# Tuning an antibody Fv against a DUF433 domain-containing protein

The target is a DUF433 domain-containing protein: MKNQQLLERIVLNPKVLAGKPTIKGTRLSVEYILNLLGHGASFTEIIEEYEGLTSEDIQACILFASKSLSNTTFMPLLVENT

The starting Fv, with its heavy chain (HC) and light chain (LC) each numbered sequentially: VH: QVQLQESGPGLVKPSQTLSLTCSFSGFSPKKKRIGIGWIRQPSGKGLEWLAHISPFSIESYNPSLKSRLTISKDTSKNQVSLKITSVTAADTAVYFCAHVNIQKDYFDYWGQGTLVTVSS VL: DIQMTQSTSSLSASVGDRVTITCRASQSIGDNLNWYQQKPGKAVKLLIYYADELQSGVPSRFSGSGSGTDYTLTISSLQQEDFATYFCQQMDISSSTFGQGTKLEIK

Every structure and binding outcome here is predicted by computation, and none is measured.

## The CDR loops and target K15, R27 and Y32

Step 1. How does affinity change when the starting design, our first template, receives HC P55R/LC D31L?

Prediction: Affinity falls sharply. In the template, HC P55 grazes target E49, while LC D31 forms a salt bridge with target R27 and a backbone hydrogen bond with target K15. The variant cannot be placed reliably on the target, and neither mutation can be singled out.

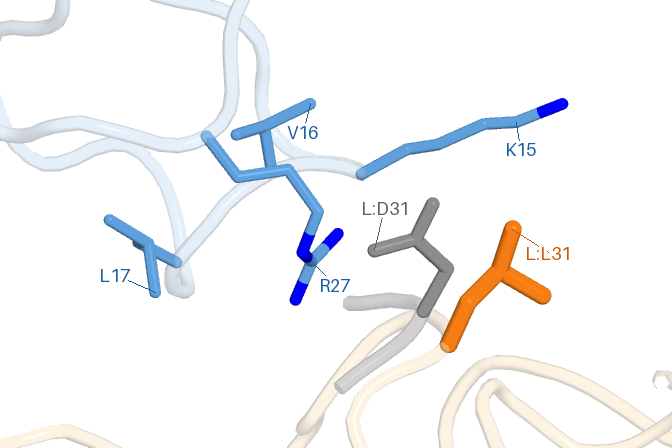
LC D31L, with the old side chain gray, the new one orange, and target K15, V16, L17 and R27 blue. Here and below, any dashes link polar atoms that lie close in one sampled model; the text goes by what most predictions agree on, which may be fewer bonds.

Step 2. LC G30L/LC D31N: keep or toss?

Prediction: Toss; binding worsens. The pair adds bulk to CDR-L1 beside target P14 and K15 and removes the charge facing R27. No dependable pose emerges to show which matters.

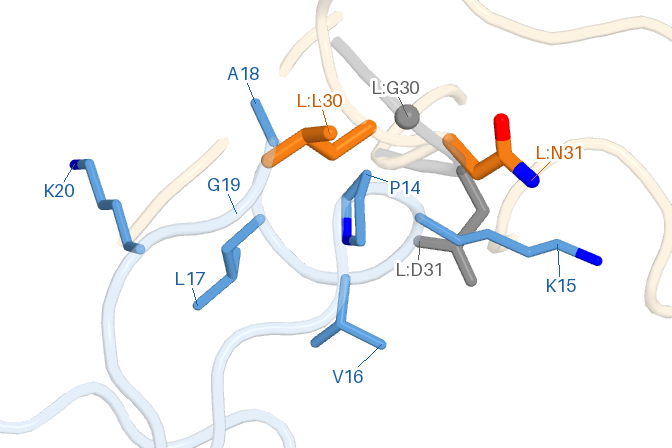
LC G30L/LC D31N laid onto the template's pose, beside target P14 through K20.

Step 3. Is HC I102L/LC G30K a neutral change?

Prediction: No, it is highly detrimental. HC I102 in CDR-H3 originally rests against target Y32, and LC G30 lies near target K15. A lysine there might repel K15 or restrict the loop, but the variant's pose is too uncertain to tell.

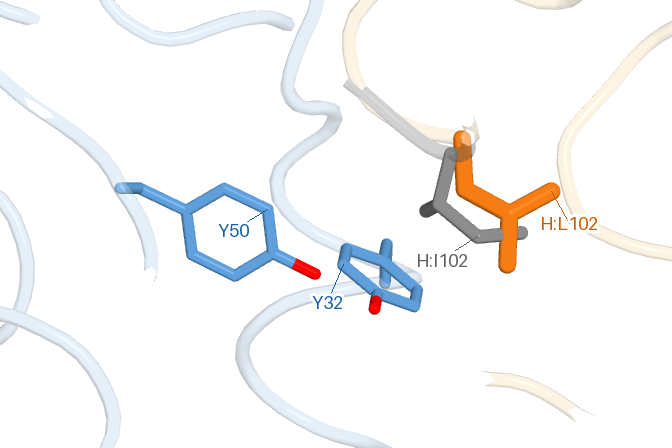
HC I102L laid onto the template's pose, with target Y32 and Y50.

Step 4. Does binding go down after HC S54D/LC S94Y?

Prediction: No, it goes up greatly, and this variant becomes the template. Neither serine makes a lasting target contact. Now HC D54 in CDR-H2 touches and hydrogen-bonds to target Y32, while LC Y94 in CDR-L3 lies against target E31 and Y32 and hydrogen-bonds to N35. HC Q103 and LC N32 also gain hydrogen bonds to the target backbone. Gripping one helix with both chains probably explains the gain, though each mutation's share is unknown.

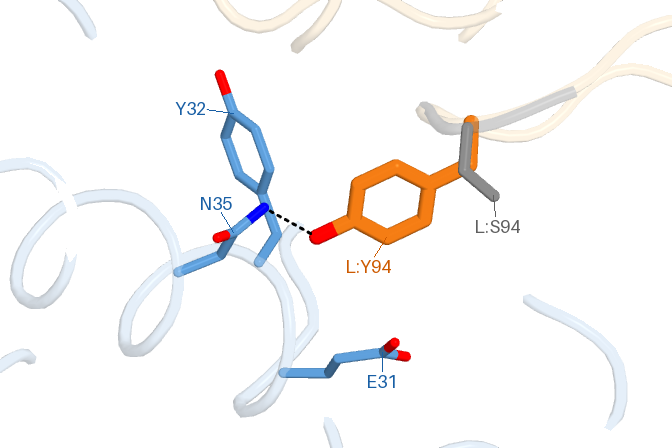
LC S94Y with target E31, Y32 and N35.

## The target's helices and the loop around L17

Step 5. Gain, loss or no change from HC F56N?

Prediction: A large loss. The CDR-H2 phenylalanine nestles among target L36, A41, E45, I46, E49 and Y50. The variant has no reliable pose, plausibly because a small, polar asparagine cannot fill this partly hydrophobic pocket.

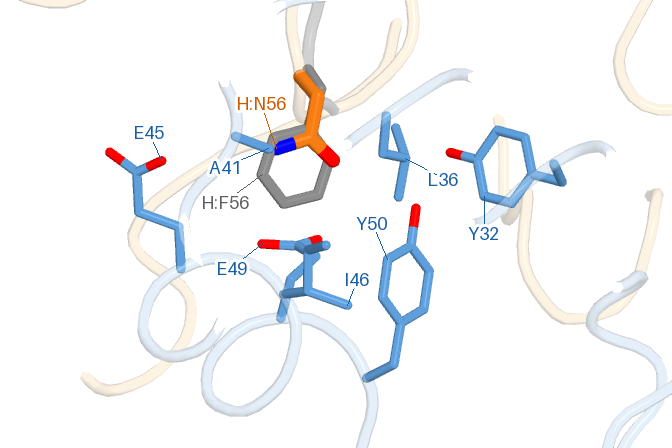
HC F56N amid target L36, A41, E45, I46, E49 and Y50.

Step 6. Is LC N32I/LC D92Q deleterious to binding?

Prediction: Yes, deleterious. LC I32 still touches target L17 but cannot make the asparagine's hydrogen bonds to R27 and the L17 backbone. LC Q92 only brushes target K20, where aspartate forms a salt bridge. Either polar loss could be responsible.

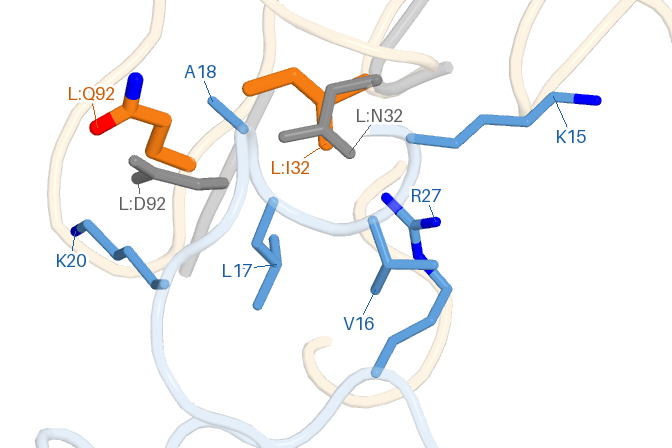
LC N32I/LC D92Q with target L17, K20 and R27.

Step 7. What happens to affinity with HC D54M/LC Y94R?

Prediction: It falls steeply. HC M54 loses the hydrogen bond to target Y32. LC R94 gains a salt bridge with target E31, but gives up the tyrosine's contacts with Y32 and N35 and puts positive charge near K20. The new ion pair apparently cannot cover the combined costs.

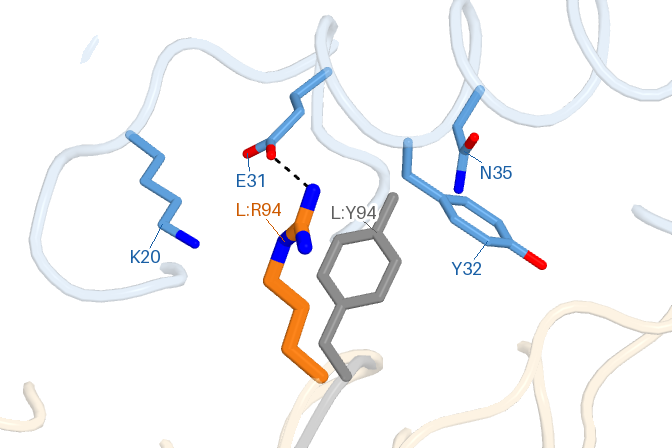
LC Y94R with target K20, E31, Y32 and N35.

Step 8. HC F56Y/LC Y94N: keep or toss?

Prediction: Toss; binding worsens greatly. One mutation adds a hydroxyl to the ring beside target L36 and I46, and the other removes the ring lying on target E31 and Y32. Without a trustworthy pose, this step cannot separate their effects.

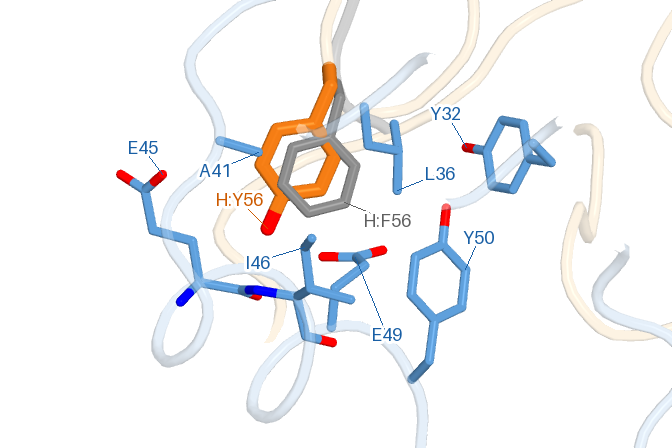
HC F56Y with target L36, I46, E49 and Y50.

Step 9. Is HC I58L neutral for binding?

Prediction: Yes, about neutral, so the template keeps isoleucine. Leucine sits more closely against target Y32, N35, L36 and H39, which isoleucine only skims. This CDR-H2 position seems to accept either hydrophobic shape.

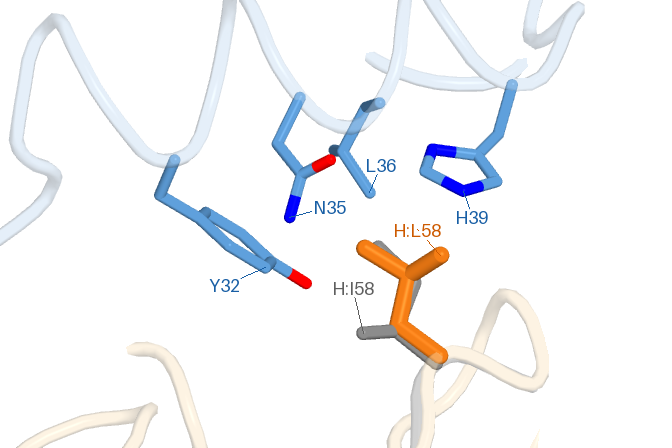
HC I58L with target Y32, N35, L36 and H39.

## Around the target's R27 loop

Step 10. After LC I93Q, does binding go down?

Prediction: No, it goes up, and the mutation joins the template. Glutamine preserves this CDR-L3 position's packing against target Y32 and adds a hydrogen bond to the R27 backbone. Its amide likely helps by satisfying a polar group that isoleucine cannot.

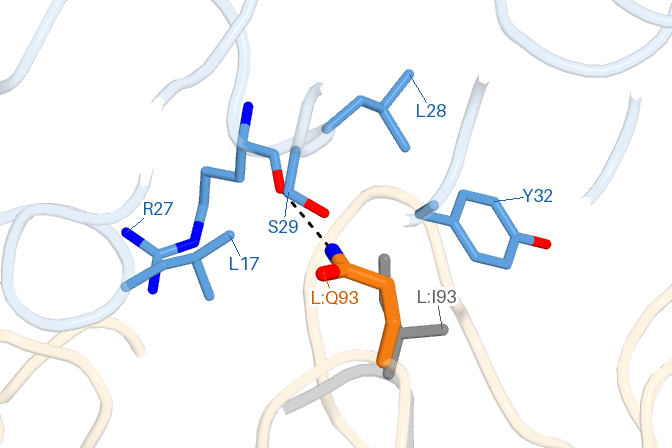
LC I93Q with target R27, S29 and Y32.

Step 11. Gain, loss or no change from HC I102F/LC I29D?

Prediction: Essentially no change, and the template stays. HC F102 meets target Y32 and Y50 more loosely than isoleucine does. LC D29 trades a faint contact with target K15 for packing against A18, while LC D31 loses its salt bridge and LC N32 shifts from target L17 toward R27. Gains and losses may cancel.

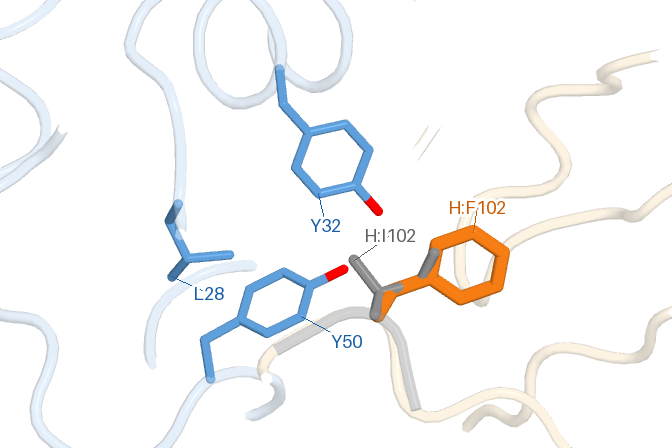
HC I102F with target L28, Y32 and Y50.

Step 12. Is LC D31E deleterious to binding?

Prediction: No, it is roughly neutral, and it is not carried forward. Glutamate stays against target K15 without the backbone hydrogen bond, and target R27 loses its salt bridges to both LC position 31 and HC D105. Those bridges appear dispensable here.

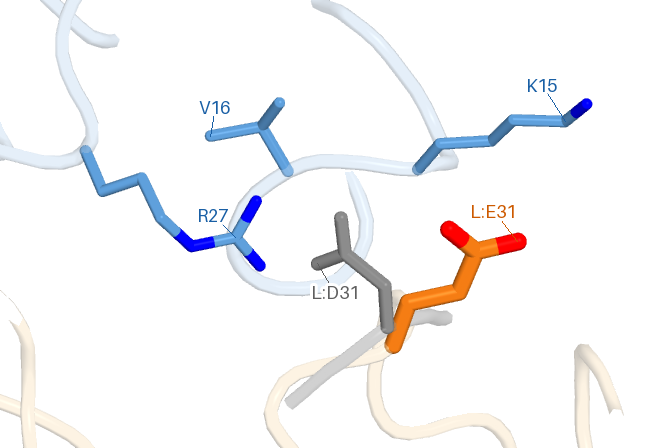
LC D31E with target K15, V16 and R27.

## CDR-H2, CDR-H3 and their light-chain neighbors

Step 13. How does affinity respond to HC F56Y alone?

Prediction: It falls sharply. Tyrosine hydrogen-bonds to the backbone of target E45 but loses the packing against I46 and Y50. HC R33 also swaps its salt bridges with target E48 and E49 for one with E45. The hydroxyl probably keeps the ring from seating fully in a pocket suited to a nonpolar group.

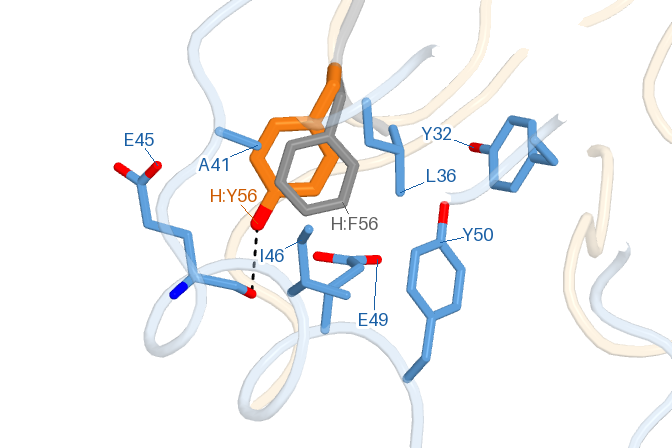
HC F56Y with target E45, I46, E49 and Y50.

Step 14. HC F56S/LC Y50F: keep or toss?

Prediction: Toss; binding is much weaker. HC S56 sits by target Y32, N35 and L36, leaving most of the phenylalanine's contacts behind. In CDR-L2, LC F50 loses the tyrosine's contact with target R27. Given steps 5 and 13, the missing HC ring is the likelier cause, though both mutations may contribute.

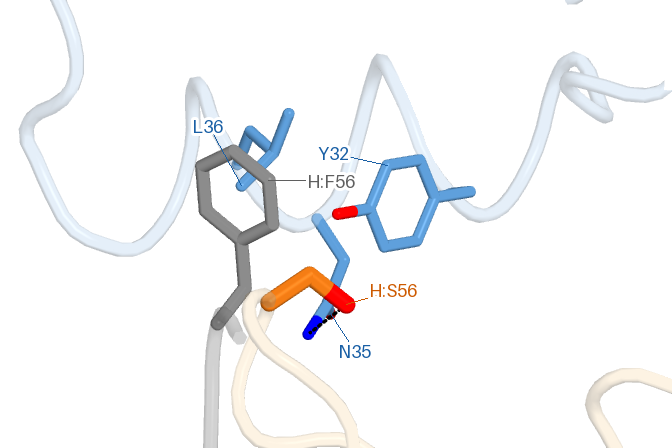
HC F56S, with the template laid onto the new pose, beside target Y32, N35 and L36.

Step 15. Is HC Q103N/LC Y94H a neutral change?

Prediction: No, it is strongly detrimental. The shorter HC N103 touches target L28 and Y50 but no longer hydrogen-bonds to the E51 backbone. LC H94 retains target E31 and loses Y32 and N35. Both replacements may simply lack the necessary reach.

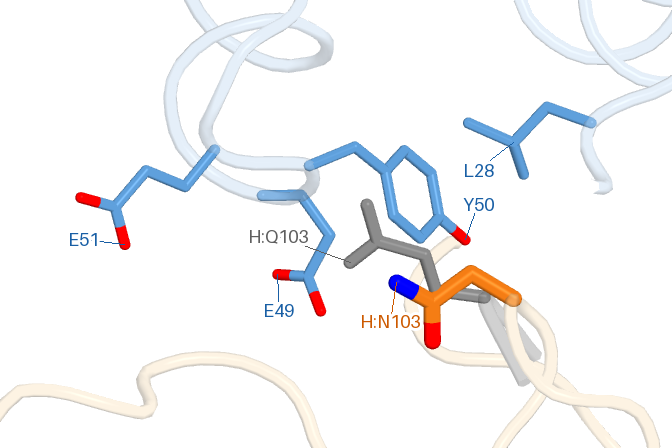
HC Q103N with target L28, Y50 and E51.

Step 16. Does binding go down with HC I34P/HC D105L?

Prediction: No, it goes up, and both mutations enter the template. In CDR-H3, HC L105 replaces a salt bridge to target R27 with packing against L17 and R27, whose long side chain offers nonpolar surface. HC position 34 has no stable target contact before or after, although proline may reshape CDR-H1. Elsewhere, HC R33 loses its bridges to target E48 and E49, and LC Q93 gains a hydrogen bond to target S29. Either mutation, or both, could supply the benefit.

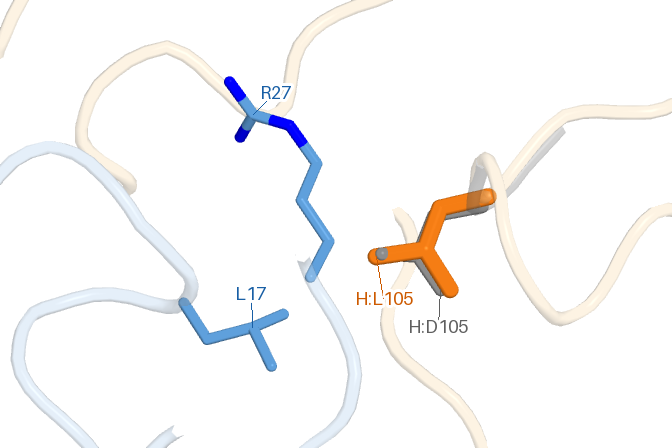
HC D105L with target L17 and R27.

## The whole interface

The best design carries HC I34P/S54D/D105L and LC I93Q/S94Y and is predicted to bind far better than the start: VH: QVQLQESGPGLVKPSQTLSLTCSFSGFSPKKKRPGIGWIRQPSGKGLEWLAHIDPFSIESYNPSLKSRLTISKDTSKNQVSLKITSVTAADTAVYFCAHVNIQKLYFDYWGQGTLVTVSS VL: DIQMTQSTSSLSASVGDRVTITCRASQSIGDNLNWYQQKPGKAVKLLIYYADELQSGVPSRFSGSGSGTDYTLTISSLQQEDFATYFCQQMDQYSSTFGQGTKLEIK

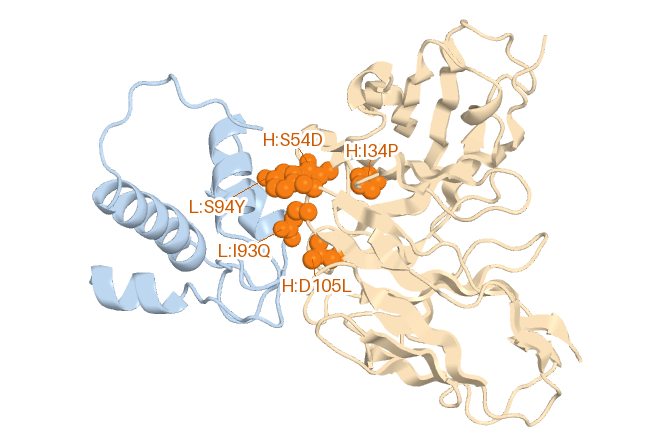
The final complex, with the target pale blue, the binder pale orange, and side chains that differ from the start as orange spheres.

The predictions favor a nonpolar aromatic ring at HC 56, seated among target L36, I46 and Y50. On the target's Y32 helix, they favor aspartate at HC 54 together with tyrosine at LC 94, each combining packing with a hydrogen bond. Glutamines at LC 93 and HC 103 reach the target backbone, while LC N32 and LC D92 provide polar partners for target R27 and K20. Leucine at HC 105 is favored in combination with proline at HC 34.

The predictions tolerate leucine at HC 58 and glutamate at LC 31. They argue against small or polar replacements for HC F56, even tyrosine. Every variant that replaces LC Y94 or LC G30 also fares worse, though always alongside a second mutation, so the cautious choice is to preserve that tyrosine and that glycine.